Scientist: The target is a chitinase from Sulfurimonas sp., possibly just one domain of it. The site is a helix and its flanking loops near the start of the chain, and the binder is a nanobody.

Target: MKKVNRATLIEMIKNNVDITDVDTSGITDMSELFEGCMTFNQNISGWDVSNVENMYEMFYECEEFNQDISKWDVSNVKDMSYMLSECVLFSQDISKWDVSSVEDMDDIFRGCEIVEENKPKFNK

Starting nanobody: EVQLQASGGGLVQAGGSLRLSCAASRSINIDNLMGWYRQAPGKQRELVASIIGYDFTMYPDSVKGRFAISRDNAENTVYLQMNSLKPEDTAVYYCNTLSAQGNNFWGQGTQVTVSS

This is the structural model for those sequences.
Amino acid sequence: MKKVNRATLIEMIKNNVDITDVDTSGITDMSELFEGCMTFNQNISGWDVSNVENMYEMFYECEEFNQDISKWDVSNVKDMSYMLSECVLFSQDISKWDVSSVEDMDDIFRGCEIVEENKPKFNK
Amino acid sequence: EVQLQASGGGLVQAGGSLRLSCAASRSINIDNLMGWYRQAPGKQRELVASIIGYDFTMYPDSVKGRFAISRDNAENTVYLQMNSLKPEDTAVYYCNTLSAQGNNFWGQGTQVTVSS
Repeated sequence: MKKVNRATLIEMIKNNVDITDVDTSGITDMSELFEGCMTFNQNISGWDVSNVENMYEMFYECEEFNQDISKWDVSNVKDMSYMLSECVLFSQDISKWDVSSVEDMDDIFRGCEIVEENKPKFNK
Repeated sequence: EVQLQASGGGLVQAGGSLRLSCAASRSINIDNLMGWYRQAPGKQRELVASIIGYDFTMYPDSVKGRFAISRDNAENTVYLQMNSLKPEDTAVYYCNTLSAQGNNFWGQGTQVTVSS
């Protein structure tokens, strides 16, 4: 796997190339990464997001996205606001995510099919 | 500041091959993304090949198996080998590099025309 930074990853996404096998471990900011990518549904379950702190609007309006991201280590994420907003098909079980570091959680699941038992438990 | 110069375009028959060159005015960091794009009249510019380092290459399905990007750092040059050319490959071809800060640097284009 080739290690990529945020700028390179954004360009790869714009060009709709295969991003399933890139090494994301060096990225701390994934805000808006797929914002408005309405047909995006590549299998990114293998991404290392353990150093990510910002997921603000990461999948905003990814209307077809429904990949199994339940194994992601999100324990360092501080901002999840709108992360899955308008992901109308998203229904994966992410109830076991460690969201203890999240400080901003506005409207994460607005417009999603995800049921309450599949949502992580936030402290507020 | 880096300047890029693309060359090697021309007129070729369908099924033929061309090799494009993109010479940089100075050394480019090996970890920076470099790419080839094309734009046909009335169409949006599209990626046809990109490379990080010497061997991490990426291609869209439309050219996969026919085009190959490569890099010679000693000459500050990136190449695009285009094989099995089709009339739909006719376009102006541009090379590009992306800095770690996200700044794009574009070369001047070179025309490739594939006749039937």

How do they meet?

Colleague: All structures and binding outcomes here come from computation, not measurement. Numbering runs sequentially along each chain, not by an antibody scheme. In the binder's CDR1, Asp31 forms a salt bridge with target Lys2, and Leu33 rests on target Thr8 and Glu11. In CDR2, Ile52 meets target Lys2, Phe56 meets target Lys2 and Val22, and Met58 covers target Met12 and Val17. CDR3's Leu98 lies against target Glu11. From the framework, Tyr37 hydrogen-bonds to target Glu11 and Asn15, and Leu47 touches that asparagine.

Scientist: Call the best design so far the template. What does the binder swap Leu98→Lys do to it?

Colleague: The modelled interaction gets weaker. Lysine could in principle pair with target Glu11, which leucine lies against, but the mutant has no reliable placement. A nearby opposite charge is apparently not enough.

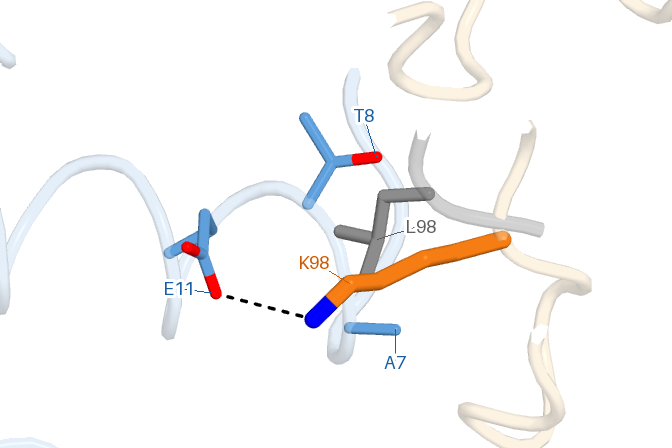
Leu98→Lys beside target Ala7, Thr8 and Glu11, with the old side chain gray, the new one orange and target residues blue. In every panel, a dashed line is a polar contact in that particular model; the text counts only contacts that most of the models share.

Scientist: And Ile52→Ala with Phe56→His?

Colleague: That pair is expected to hurt. Both original residues touch target Lys2, and smaller or more polar replacements may cover its hydrocarbon stem less well, though the new pose is uncertain.

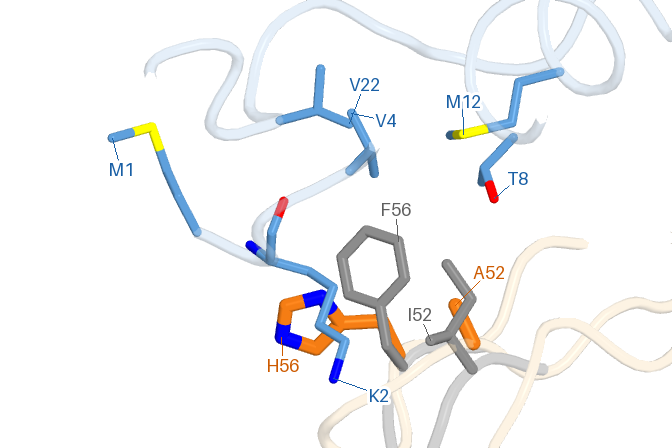
Ile52→Ala and Phe56→His laid onto the template's pose, near target Lys2, Val4, Met12 and Val22.

Scientist: What about Leu33→Ile?

Colleague: It is computed to be unfavorable, with no dependable pose. Isoleucine branches closer to the backbone, so leucine's fit against target Thr8 and Glu11 probably depends on shape.

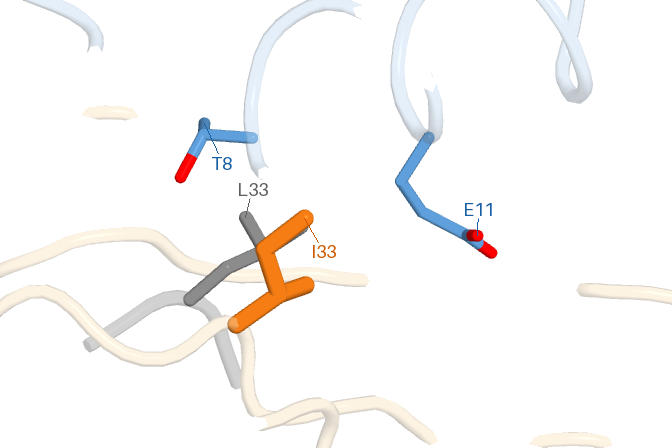
Leu33→Ile beside target Thr8 and Glu11.

Scientist: Asp31→Asn, Phe56→Asn and Ser99→Asp together?

Colleague: The predicted interaction weakens. The swaps remove the charge paired with target Lys2 and the ring against target Lys2 and Val22, while adding an acid near target Ala7. The new contacts are unclear, and any of these could be responsible.

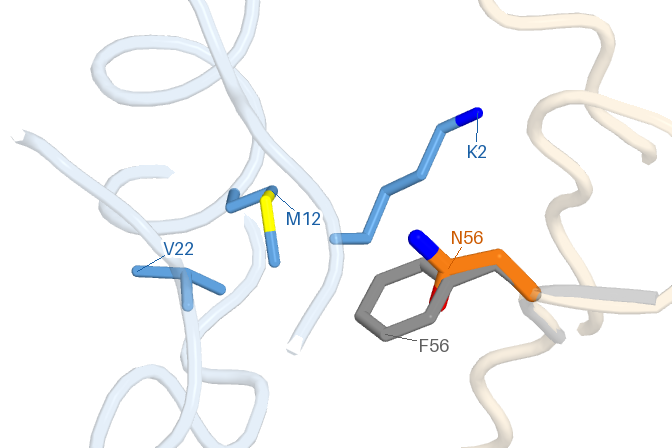
Phe56→Asn laid onto the template's pose, near target Lys2, Met12 and Val22.

Scientist: How does Leu98→Tyr fare?

Colleague: It is expected to hurt. A large, rigid ring may not fit where leucine meets target Glu11, but there is no trustworthy pose to confirm that.

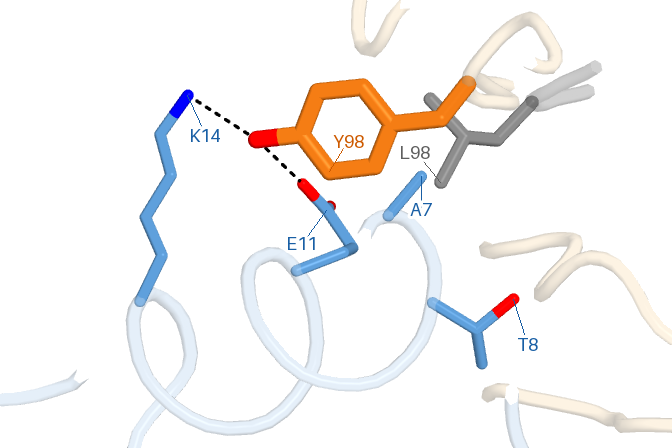
Leu98→Tyr near target Ala7, Thr8, Glu11 and Lys14.

Scientist: What of Asp31→Glu, Phe56→Leu and Gly102→Leu?

Colleague: The modelled interaction is weaker, and the placement doubtful. Around target Lys2, the acid lengthens and the aromatic ring disappears, while bulk arrives where glycine grazes target Ala7. Their effects can't be separated.

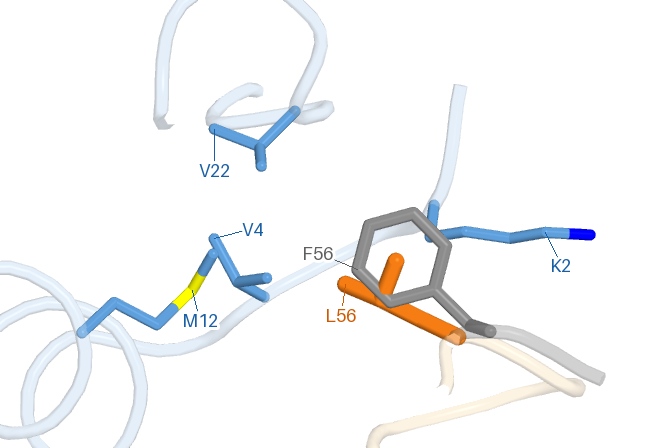
Phe56→Leu near target Lys2, Val4, Met12 and Val22.

Scientist: And Met58→Trp?

Colleague: Predicted binding is about unchanged, so the template stays. Tryptophan keeps target Val17 but trades target Met12 for Asn16, apparently an even exchange.

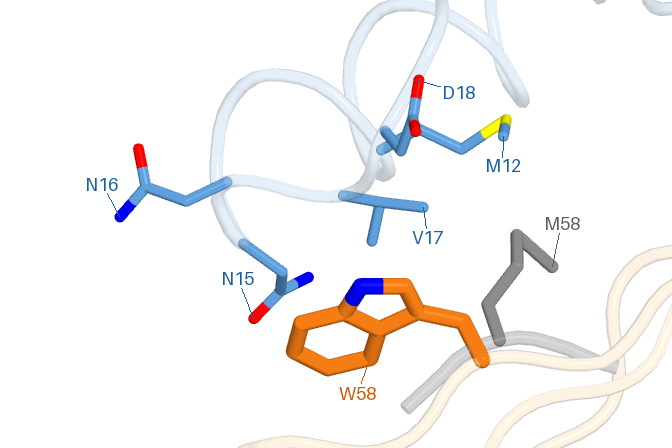
Met58→Trp near target Met12, Asn16 and Val17.

Scientist: What happens with Ile52→Leu, Met58→Ile and Asn104→Arg?

Colleague: The modelled interaction gets stronger, and this mutant becomes the template. In CDR3, Arg104 forms a salt bridge with target Glu11, where asparagine has no lasting contact. Leu52 reaches target Val4 as well as Lys2, and Ile58 keeps target Met12 and Val17. Elsewhere, binder Phe56 gains target Met12, while target Asn5 gains contact with binder Ala100 and a hydrogen bond to Asp31's backbone. The binder loses Asp31's salt bridge to target Lys2 and Tyr37's hydrogen bond to target Asn15. The new charge pair and wider packing plausibly help, but no swap earns the credit alone.

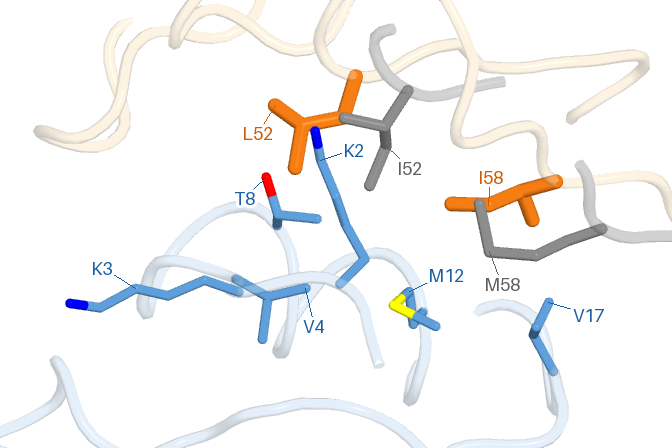
Ile52→Leu and Met58→Ile near target Lys2, Val4, Met12 and Val17.

Scientist: On that template, Leu52→Trp, Asp55→Glu and Ile58→Thr?

Colleague: They are computed to be strongly unfavorable, leaving no credible pose. Tryptophan may crowd target Lys2 and Val4, glutamate may disturb the template's salt bridge from Asp55 to target Lys2, and threonine offers target Met12 and Val17 less nonpolar surface.

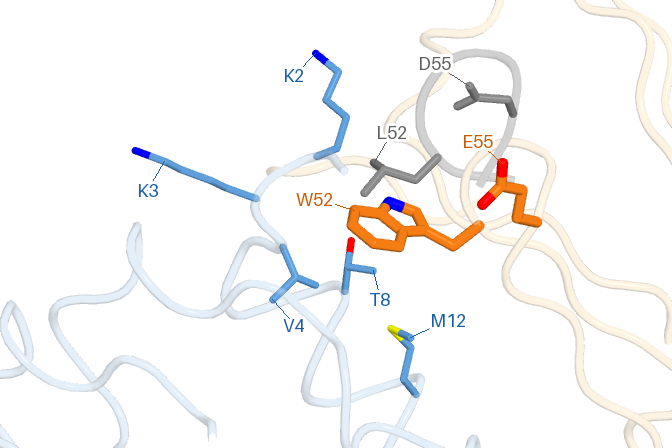
Leu52→Trp and Asp55→Glu near target Lys2, Lys3 and Val4.

Scientist: Leu52→Val by itself?

Colleague: The modelled interaction gets much weaker. Valine may be too short to reach target Lys2 and Val4 as leucine does, although the mutant can't be placed with confidence.

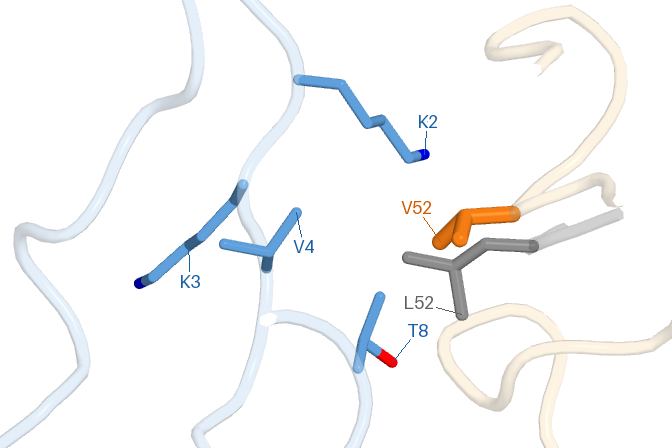
Leu52→Val near target Lys2, Val4 and Thr8.

Scientist: How about Leu52→Gln, Ile58→Phe and Leu98→Tyr?

Colleague: That set is expected to hurt badly. Gln52 exchanges packing against target Lys2 and Val4 for hydrogen bonds to the target's Lys3 and Asn5 backbone and to Thr8, which it also leans on. Phe58 adds target Thr8 and Glu11, and Phe56 adds target Val4 and Thr8. Tyr98 keeps target Ala7 but loses Glu11, and Ala100 leaves target Asn5. The contacts don't readily explain so large a drop; perhaps the hydrogen bonds fail to repay the cost of burying a polar group.

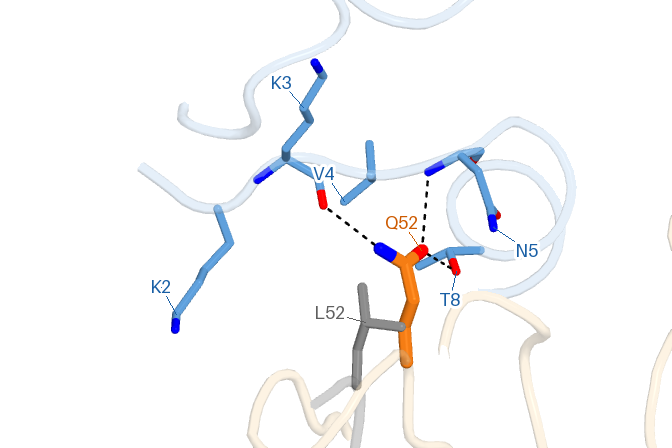
Leu52→Gln near target Lys2, Lys3, Val4, Asn5 and Thr8.

Scientist: And Ile30→Asp with Ser99→Thr?

Colleague: The pair is computed to be favorable, and both join the template. Position 30 in CDR1 has no steady target contact either way, and position 99 still only brushes target Ala7, so the contacts leave the gain unexplained.

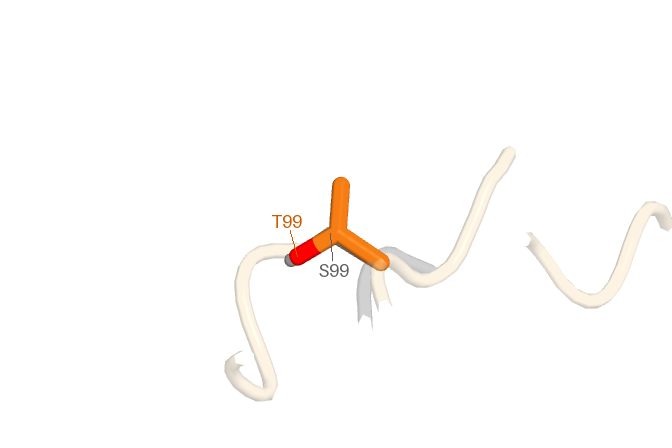
Ser99→Thr, with no target residue close enough to draw.

Scientist: What about Asn29→Pro and Gly102→Ala?

Colleague: They are expected to help and are carried forward. Position 29 still has no lasting target contact, and alanine, like glycine, skims target Ala7. Both swaps restrict the backbone and might steady CDR1 and CDR3, but the contacts show no cause.

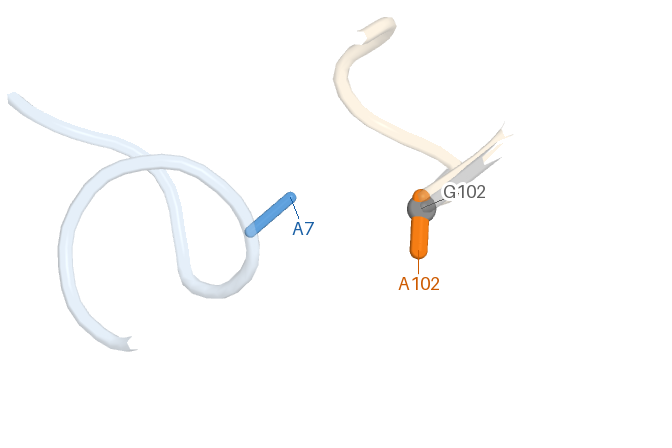
Gly102→Ala beside target Ala7.

Scientist: Asp31→Trp with Leu33→Met?

Colleague: The predicted interaction becomes far weaker. Trp31 keeps the backbone hydrogen bond to target Asn5, but Met33 retains only target Glu11, losing Thr8, and binder Ile58 loses target Met12. Looser packing along the helix may be the cost, arising from either swap.

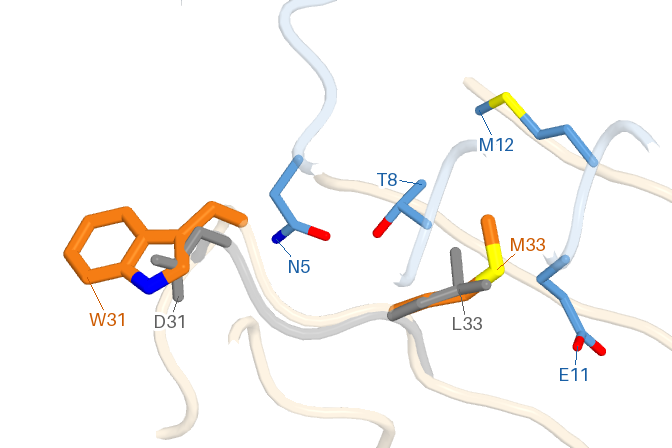
Asp31→Trp and Leu33→Met near target Asn5, Thr8, Glu11 and Met12.

Scientist: What do Asp31→Glu, Asp55→Ser and Leu98→Thr do?

Colleague: They are expected to hurt greatly, and the pose is unresolved. Serine cannot reproduce Asp55's salt bridge with target Lys2, and threonine offers less than leucine to target Ala7 and Glu11. Asp31 bonds to target Asn5 through its backbone, so that swap is harder to interpret.

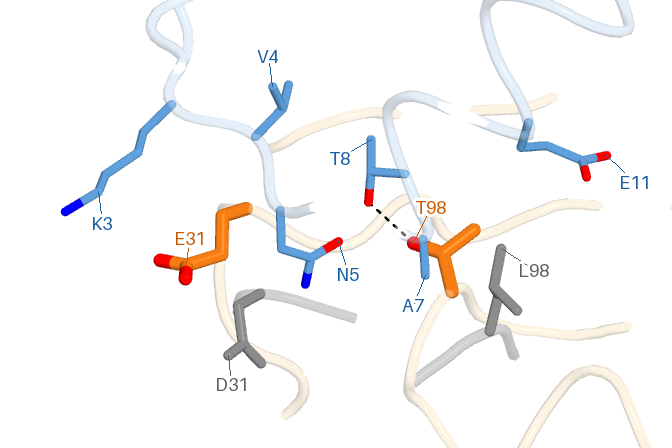
Asp31→Glu and Leu98→Thr near target Asn5, Ala7 and Glu11.

Scientist: And Asp31→Ser, Leu33→Phe and Leu98→Ala?

Colleague: This mutant is computed to be very unfavorable, with no reliable placement. Serine could keep the backbone bond to target Asn5, but phenylalanine may crowd target Thr8 and Glu11, while alanine may leave a gap beside target Ala7.

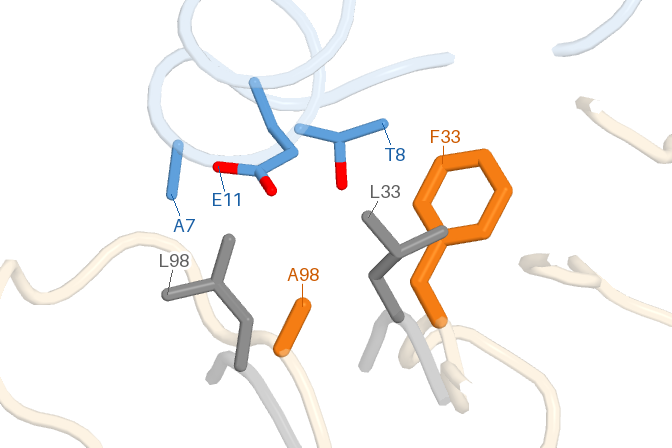
Leu33→Phe and Leu98→Ala laid onto the template's pose, near target Ala7, Thr8 and Glu11.

Scientist: Leu33→Phe, Thr99→Arg and Arg104→Pro?

Colleague: The modelled interaction weakens sharply, and the new contacts are uncertain. Proline removes the charge paired with target Glu11 and may distort the backbone. Added bulk near target Thr8 and Ala7 could also contribute.

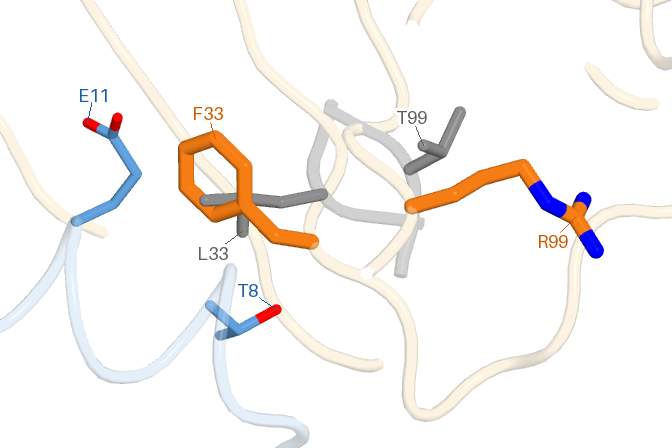
Leu33→Phe and Thr99→Arg near target Thr8 and Glu11.

Scientist: How does Ile58→Phe fare alone?

Colleague: It is expected to help, and it enters the template. Phenylalanine covers target Met12 and Val17 as isoleucine does, perhaps more fully. Binder Leu52 regains target Val4, a contact that comes and goes between templates, while Leu98 loses target Glu11. The earlier drop with Phe58 therefore probably reflects Gln52, Tyr98 or the combination.

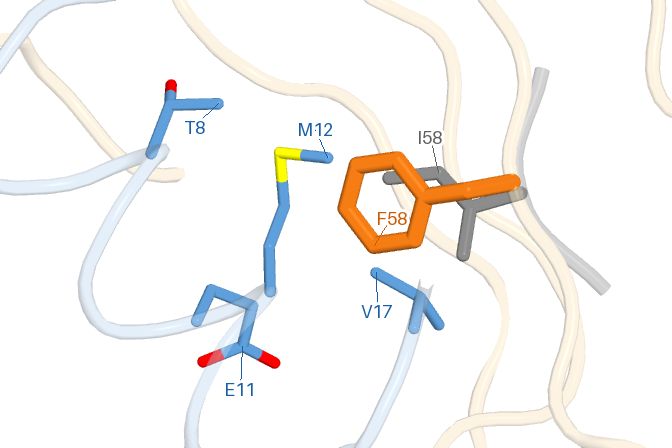
Ile58→Phe near target Thr8, Glu11, Met12 and Val17.

Scientist: Which design is best overall?

Colleague: That one, with a confidently modelled interface and a predicted interaction far stronger than the start's. It carries Asn29→Pro, Ile30→Asp, Ile52→Leu, Met58→Phe, Ser99→Thr, Gly102→Ala and Asn104→Arg.

Final nanobody: EVQLQASGGGLVQAGGSLRLSCAASRSIPDDNLMGWYRQAPGKQRELVASILGYDFTFYPDSVKGRFAISRDNAENTVYLQMNSLKPEDTAVYYCNTLTAQANRFWGQGTQVTVSS

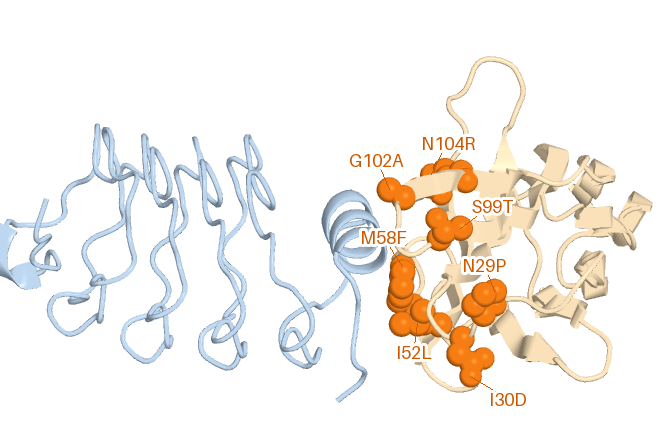
The whole final complex, target pale blue and binder pale orange, with side chains that differ from the start as orange spheres.

Scientist: So what does this target want from a binder?

Colleague: The predictions favor closely fitted nonpolar side chains: Leu33 on target Thr8 and Glu11, Leu52 on target Lys2 and Val4, Phe58 on target Met12 and Val17, and Leu98 on target Ala7. With support only from combined swaps, they also favor Phe56 on target Lys2 and Met12, acidic Asp55 opposite target Lys2, and basic Arg104 opposite target Glu11, despite the like charge of target Lys14 nearby.

Binder Tyr37 and the Asp31 backbone supply hydrogen bonds to target Glu11 and Asn5, respectively. The binder's Asp30 with Thr99, and Pro29 with Ala102, are favored as pairs without adding contacts. The predictions argue against isoleucine at binder position 33, valine at 52, and lysine or tyrosine at 98, and more tentatively against bulkier residues at 33 or polar ones at 52 and 56. Position 58 accepts an aromatic ring, but at 33 and 52 even a close relative of leucine can weaken predicted binding.